The target is a plasmid replication protein C C-terminal domain-containing protein from Microvirga, possibly just one domain of it: MILEACPTLSDYPEPIEDVSDIVAAGRYLRGSLGANESAWNEAVAEIGLVRAAVTVIYVLQLYDDDVSSGEGRIKNPGGYFRAMARLVKAGKIDLSVELLAMRRRRMS

The starting design is an 86-residue minibinder: NKKLDEFAAEIEALAKQLSDPNLTAEEIRALQAKLRNLLARIRQYGKEAKARGEATEAVVNKIFRNMFAVKSLQGIAMKKLEKVLS

Here is the predicted structure of the unmutated complex.
């Protein structure tokens, strides 16, 4: 399901088969957004390890879509990750809902 | 890593060529072909790094940052081509 919503993750060089793989990918790919270790640790403290990793993967896909379209609206993807984690903590964004929406858009 | 630095240098060279305000549509399309080739080679490098057990966090981050840089240039090239053809 996550690979269907987030095809950019298919370029990650390790298999993603279970939750521990998702956590490992998210930890590694955090740096690809320019999010420092402080931003990662803050997100983990606020929303837990699994949701922090899923937030990285979600933001990574949004950033890929943004740069690929030529829009370039996300100028600071690390800052965007930090803000997204705060919205997830506040209950203003449900990652499951967002991932399902992304998957539906790719199926159409 | 030497190969990743070579990719970064190719990206910079293409960025300079793409910055020319007087590019023709033919020249932009040639740059688009070079960008597609570069992206494919970066992806292939990622597969090879995995096969060699060399896909460390630093290598993965650099691969993705290079791919995003190429994709950003692809977006710029697309917009420039639209402007030239309008």
């Amino acid at each position: 399901m996550i690979l269907e919503a987030c095809p950019t993750l298919s370029d990650y060089p390790e298999p993603i088969e279970d939750v521990s793989d998702i956590v490992a990918a998210g930890r590694y790919l955090r740096g690809s957004l320019g999010a420092n270790e402080s931003a990662w640790n803050e997100a983990v403290a606020e929303i837990g390890l699994v949701r922090a990793a899923v937030t990285v993967i979600y933001v990574l896909q949004l950033y890929d879509d943004d740069v690929s379209s030529g829009e370039g609206r996300i100028k600071n993807p690390g800052g965007y990750f930090r803000a997204m984690a705060r919205l997830v903590k506040a209950g203003k964004i449900d990652l499951s809902v967002e991932l399902l929406a992304m998957r539906r858009r790719r199926m159409s | 890593n030497k190969k990743l630095d070579e990719f970064a240098a190719e990206i910079e060279a293409l960025a300079k060529q793409l910055s020319d305000p007087n590019l023709t549509a033919e020249e932009i399309r040639a740059l688009q072909a070079k960008l597609r080739n570069l992206l494919a080679r970066i992806r292939q490098y990622g597969k090879e790094a995995k096969a060699r057990g060399e896909a460390t966090e630093a290598v993965v981050n650099k691969i993705f940052r290079n791919m995003f840089a190429v994709k950003s240039l692809q977006g710029i090239a697309m917009k420039k081509l639209e402007k030239v053809l309008s």

The site on the target combines a hydrophobic patch (Tyr12, Leu29, Leu60, Tyr63) with acidic Asp11 and Asp64. Around it lie a loop carrying Pro13 and Glu14, a helical stretch from Arg27 to Ser32, and Val67 to Gly72, where a helix runs into a loop. The binder faces it mainly with its third helix, helped by the second helix and the loop between them.

All structures and binding effects described here are computed, and none has been measured. Each step makes one or more swaps in the template, the best design so far, and is compared with it.

The first step is M67R, in the binder's third helix, where Met67 packs against the target's Asp11. The modelled interaction gets much weaker, and the starting design stays the template. No reliable binding pose emerges. Arginine could in principle pair with the aspartate, so charge does not explain this; its broad guanidinium group may fit poorly here.

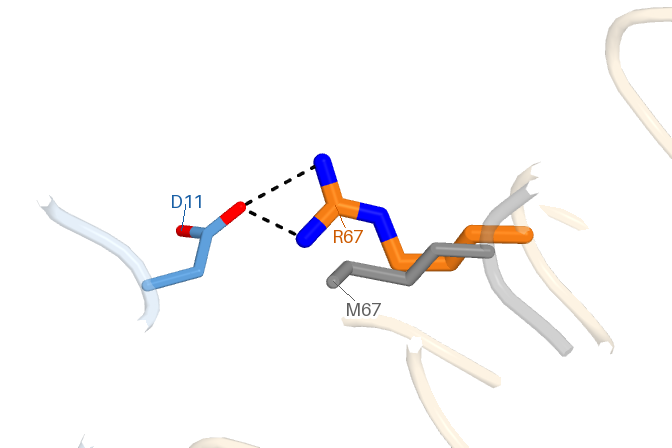
M67R beside the target's Asp11, with the old side chain gray, the new one orange and target residues blue. These views use one predicted model apiece and draw its polar contacts as dashes; some don't hold up in repeat predictions, and the text doesn't count them.

F64I replaces a third-helix ring that rests on the target's Asp11, Tyr12, Leu29 and Leu60. The result is a far weaker modelled interaction, and the swap is dropped. The binder has no convincing placement. Isoleucine is hydrophobic too, but shorter and branched near the backbone, so it probably cannot fill the same space.

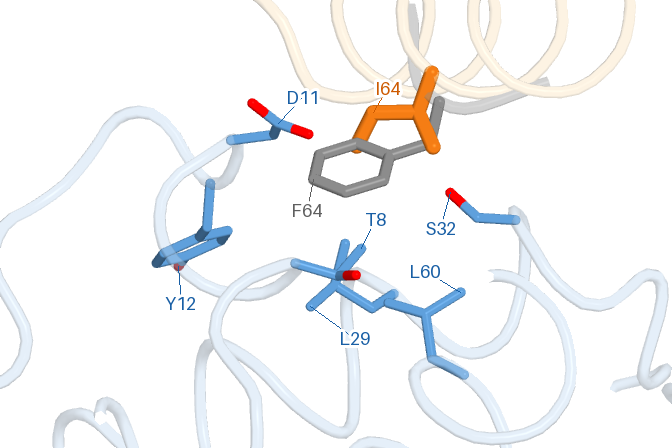
F64I with the target's Asp11, Tyr12, Leu29 and Leu60.

K50H is in the second helix, where Lys50 packs on the target's Pro13 and hydrogen-bonds to its backbone. The modelled interaction gets stronger, and this design becomes the template. His50 gives up the hydrogen bond but lies against both Pro13 and Glu14, while the binder's Met78 picks up the target's Ser69. A compact ring may sit well on this loop, though the contacts offer no firm explanation.

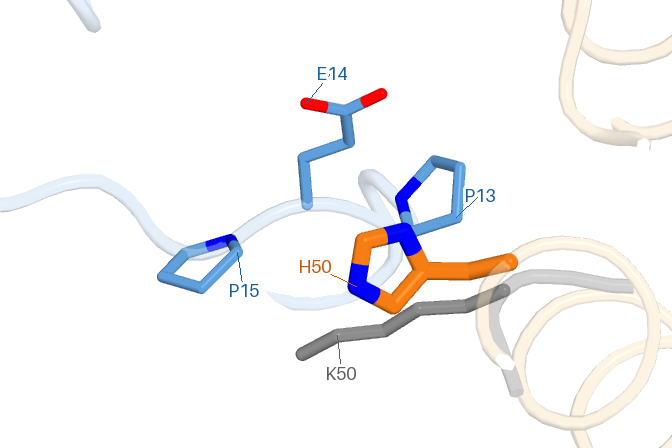
K50H with the target's Pro13, Glu14 and Pro15.

K79Y changes a lysine late in the third helix that touches the target's Gly70. This weakens the modelled interaction, so Lys79 stays. The tyrosine finds no lasting partner, and more distant contacts slip, including that of the binder's Phe68 with the target's Thr8. A flexible, positive side chain probably suits this loop better, with the target's Glu71 nearby.

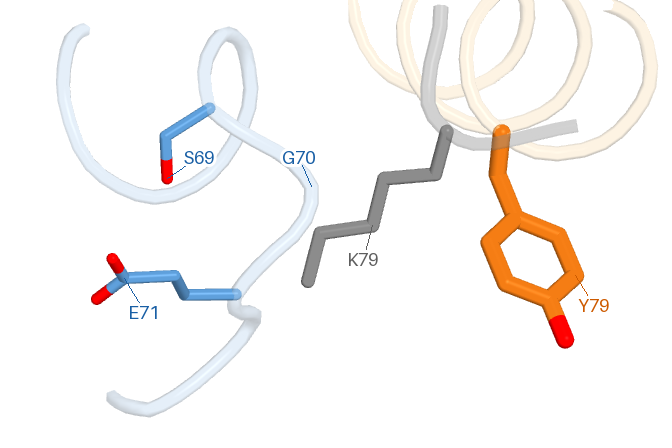
K79Y with the target's Ser69, Gly70 and Glu71.

F68Y adds a hydroxyl to the third-helix ring that packs on the target's Thr8, Leu60, Tyr63 and Asp64. The modelled interaction becomes much weaker, and the template is unchanged. Tyr68 hydrogen-bonds to Asp64 but loses Thr8, and contacts shift elsewhere along the interface. Making room for a polar group in this largely hydrophobic spot seems to cost more than the new bond returns.

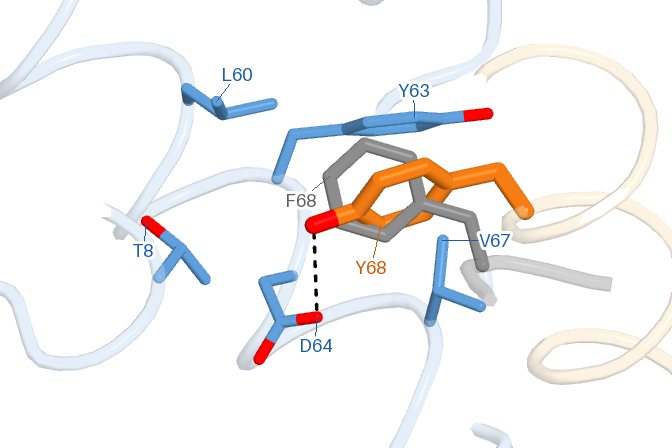
F68Y with the target's Thr8, Leu60, Tyr63 and Asp64.

F68N puts a small amide in place of the same ring, the one lying over the target's Leu60 and Tyr63. Again the modelled interaction is far weaker, and Phe68 is retained. The complex has no dependable pose. Together, the two swaps suggest that this position needs a large, wholly nonpolar side chain.

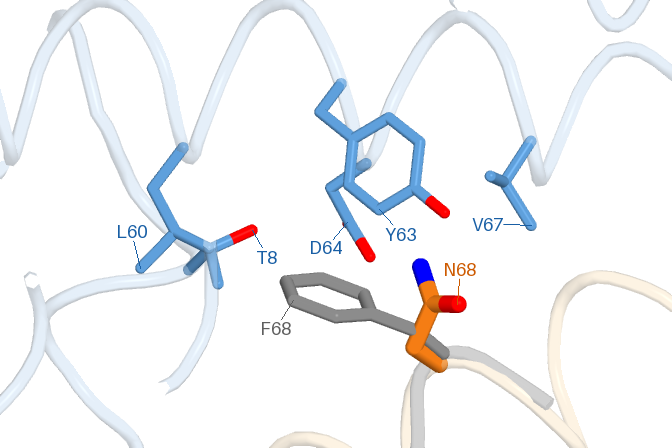
F68N with the target's Thr8, Leu60, Tyr63 and Asp64.

E57R + G75E alters both ends of the third helix. The binder's Glu57 forms salt bridges with the target's Arg27 and Arg30 and packs on Tyr28, while its Gly75 only grazes the target from Val67 to Gly70. The pair greatly weakens the modelled interaction and is set aside. No trustworthy pose is found. Arg57 would face like charges and Glu75 may crowd the target, but this step cannot separate the two effects.

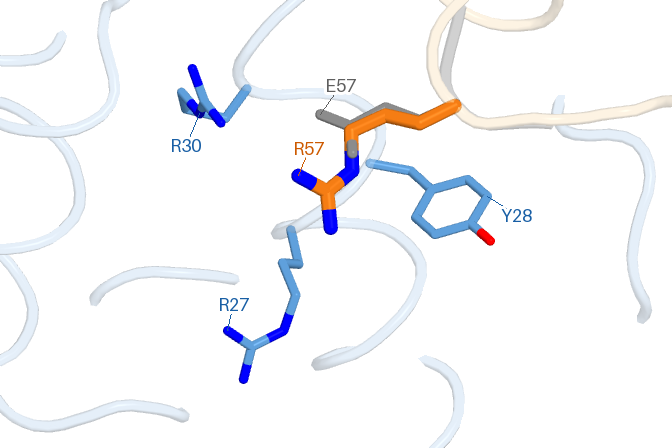
E57R with the target's Arg27, Tyr28 and Arg30.

In R43M + M78F, the binder's second-helix Arg43 starts out packed against the target's Asp11 and salt-bridged to it, and its third-helix Met78 touches the target's Ser69. A much weaker modelled interaction follows, and neither swap is kept. Met43 still reaches Asp11 but cannot pair with its charge, and Phe78 makes no consistent contact. The lost salt bridge is a plausible cause, although either swap could contribute.

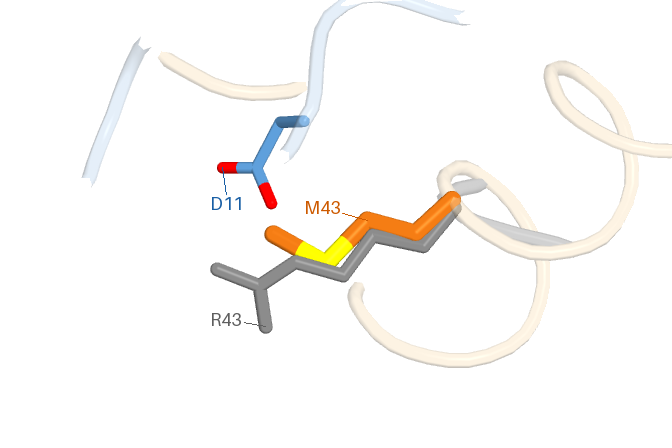
R43M with the target's Asp11.

A55I + K71Y enlarges the binder's loop residue Ala55, which touches the target's Pro13, and replaces third-helix Lys71, which packs and forms a salt bridge with the target's Asp64. The modelled interaction weakens sharply, leaving the template as it is. Ile55 reaches Pro13 and Glu14, but the binder's His50 comes off Pro13. Tyr71 stays against Asp64 and hydrogen-bonds to the target's Asp11. Crowding at the loop and the missing charge pair are both possible causes.

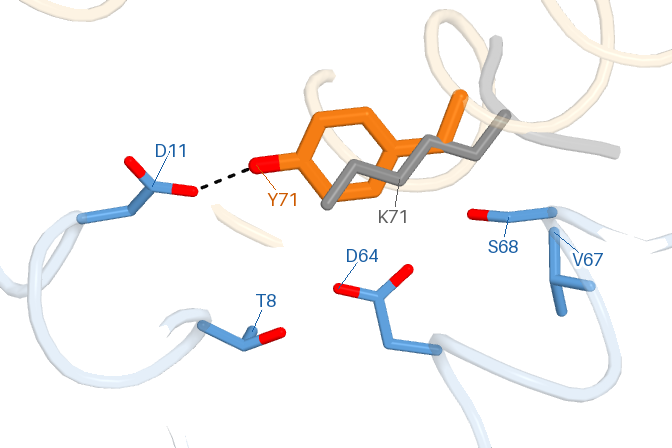
K71Y with the target's Asp11, Asp64 and Val67.

E57I removes the binder's glutamate that pairs with the target's Arg27 and Arg30 and rests on Tyr28. The modelled interaction stays about the same, and the template keeps Glu57. Isoleucine preserves the packing on Tyr28, which the binder's Val60 now joins. The salt bridges appear to add little, or the extra packing makes up for them.

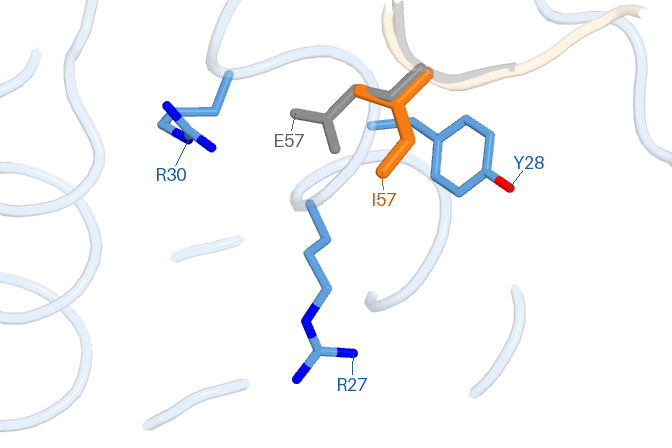
E57I with the target's Arg27, Tyr28 and Arg30.

K71Y alone tests the lysine that is salt-bridged to the target's Asp64. The modelled interaction is much weaker, so the swap is discarded. No clear binding pose remains. This swap is thus damaging without A55I, probably because a neutral ring cannot stand in for a positive charge beside the aspartate.

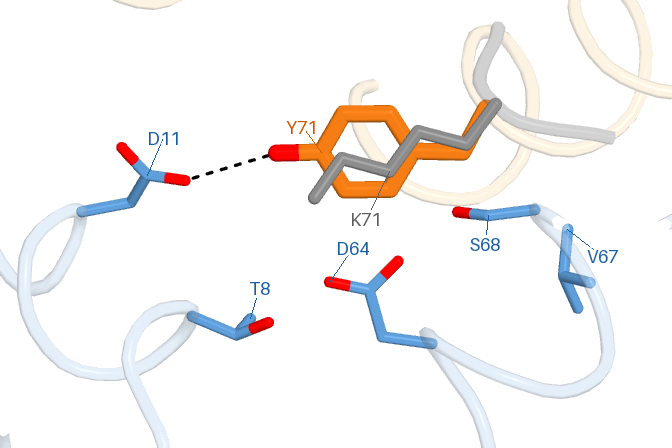
K71Y with the target's Asp11, Asp64 and Ser68.

R43I + E57R replaces the binder's salt-bridge partner for the target's Asp11 and its partner for Arg27 and Arg30. The modelled interaction gets weaker, and both swaps are dropped. Ile43 only packs on Asp11, while Arg57 lies on Arg27 and Tyr28, bringing its charge close to both target arginines. Lost attraction and new repulsion may each play a part. The setback is smaller than with E57R + G75E, which hints that Glu75 added to that one.

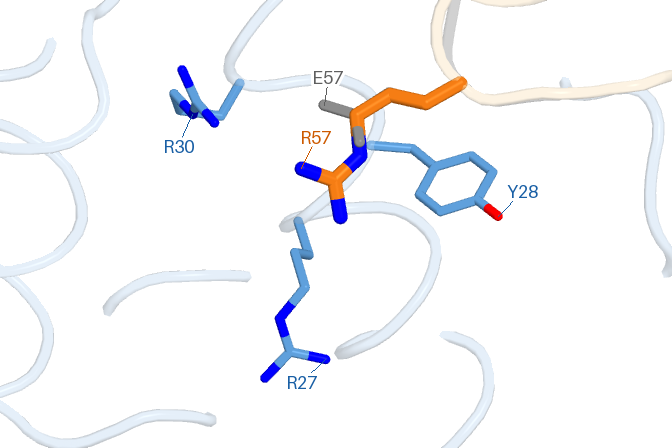
E57R beside the target's Arg27, Tyr28 and Arg30.

H50N revisits the second-helix histidine that lies against the target's Pro13 and Glu14. There is little change in the modelled interaction, and His50 stays. Asparagine covers the same residues and hydrogen-bonds to the Pro13 backbone. A ring is evidently not required. What histidine and asparagine share, unlike lysine, is a compact polar shape that reaches Glu14 as well.

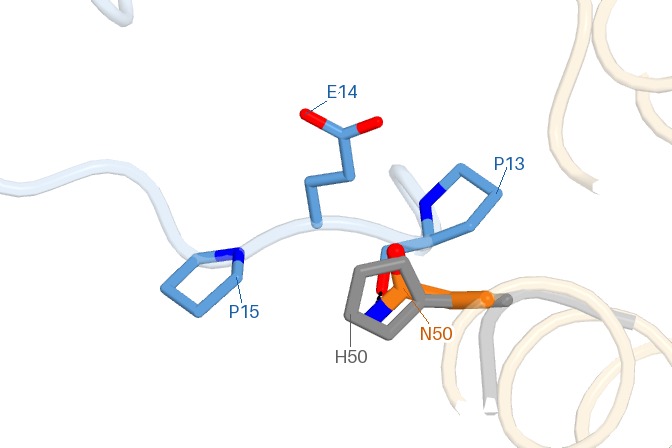
H50N with the target's Pro13, Glu14 and Pro15.

A55F + R65L changes the loop alanine on the target's Pro13 and the third-helix arginine that hydrogen-bonds to the backbone of the target's Gly31. Together they make the modelled interaction far weaker, and neither is carried forward. Phe55 touches Pro13, but the binder's Val60 no longer does, and Leu65 merely brushes the target's Ser32. The ring may displace its neighbour, and leucine cannot supply the hydrogen bond; their shares of the loss are unknown.

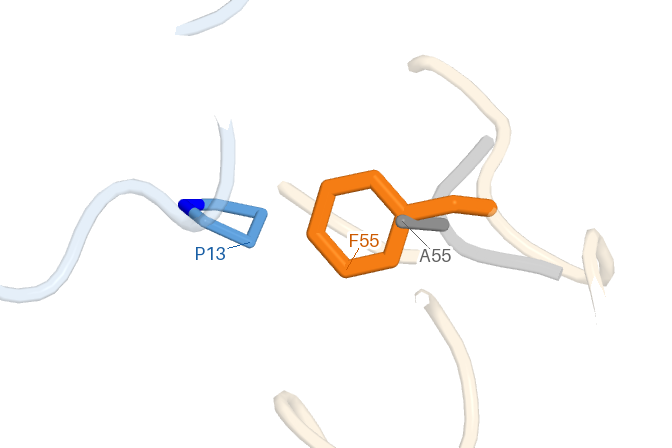
A55F with the target's Pro13.

M67K returns to the methionine packed against the target's Asp11. This strengthens the modelled interaction, and Lys67 joins the template. It forms a salt bridge with Asp11 and hydrogen-bonds to both the side chain and backbone of the target's Thr8, which the binder's Phe68 stops touching. Arginine carries the same charge yet did badly in the starting design, so shape probably matters: lysine is slender like methionine, and its small charged tip may fit where a guanidinium does not.

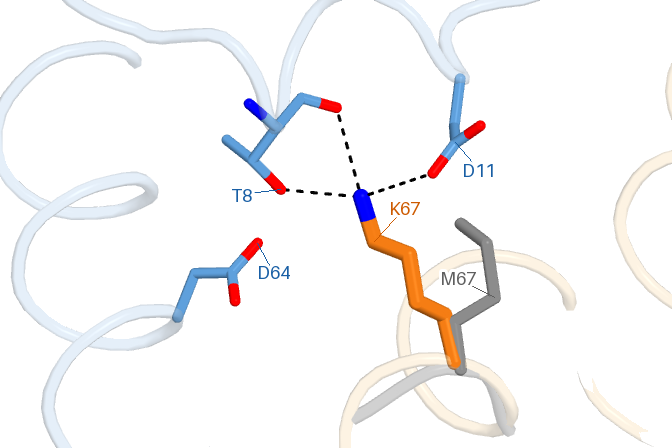
M67K with the target's Thr8, Asp11 and Asp64.

G46L + S72Y enlarges two small binder residues, second-helix Gly46, which is hardly in contact with the target's Pro13, and third-helix Ser72, which just skims the target's Val67. The modelled interaction grows stronger, making this the new template. Leu46 packs on Pro13 as the binder's Ala55 leaves it, and Tyr72 covers the target's Val67 and Gly70. The binder's Phe68 also reaches Val67. Both swaps seem to fill unused space at the edges of the interface, though neither is tested alone.

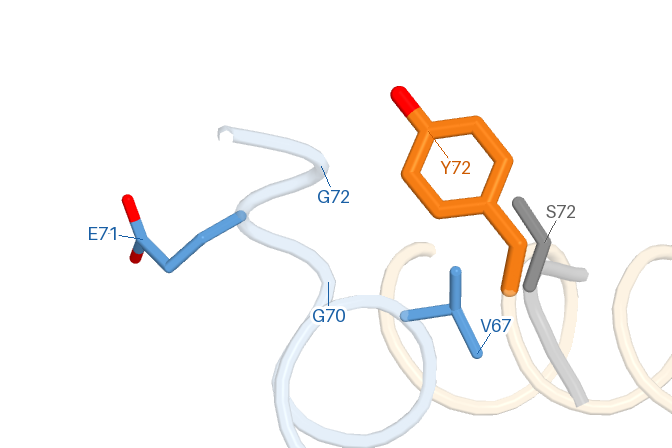
S72Y with the target's Val67, Gly70, Glu71 and Gly72.

The best design overall carries G46L + K50H + M67K + S72Y, with a confidently predicted interface and a modelled interaction far stronger than at the start: NKKLDEFAAEIEALAKQLSDPNLTAEEIRALQAKLRNLLARIRQYLKEAHARGEATEAVVNKIFRNKFAVKYLQGIAMKKLEKVLS

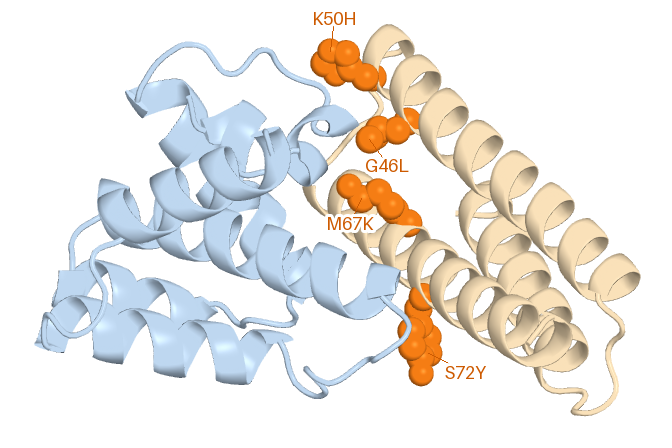
The whole final complex, with the target pale blue, the binder pale orange and side chains that differ from the start as orange spheres.

For this target, the predictions favor a core of binder phenylalanines at 64 and 68 over the hydrophobic patch, with positive charges beside it: Lys71 for the target's Asp64, and Lys67 and probably Arg43 for its Asp11. Around that core they favor a compact polar residue at binder position 50, lysine at 79, and the combination of Leu46 on the target's Pro13 with Tyr72 on its Val67. Binder position 57 accepts glutamate or isoleucine against the target's Tyr28. The binder's Val60 and Asn61 contact the target from start to finish but are untested.

The predictions argue against isoleucine at binder position 64, polar groups at 68, arginine at 67 and tyrosine at 71 or 79. Arginine at 57, bulky residues at 55, glutamate at 75, phenylalanine at 78 and the loss of Arg43 or Arg65 also look unfavorable, though that evidence comes only from paired swaps.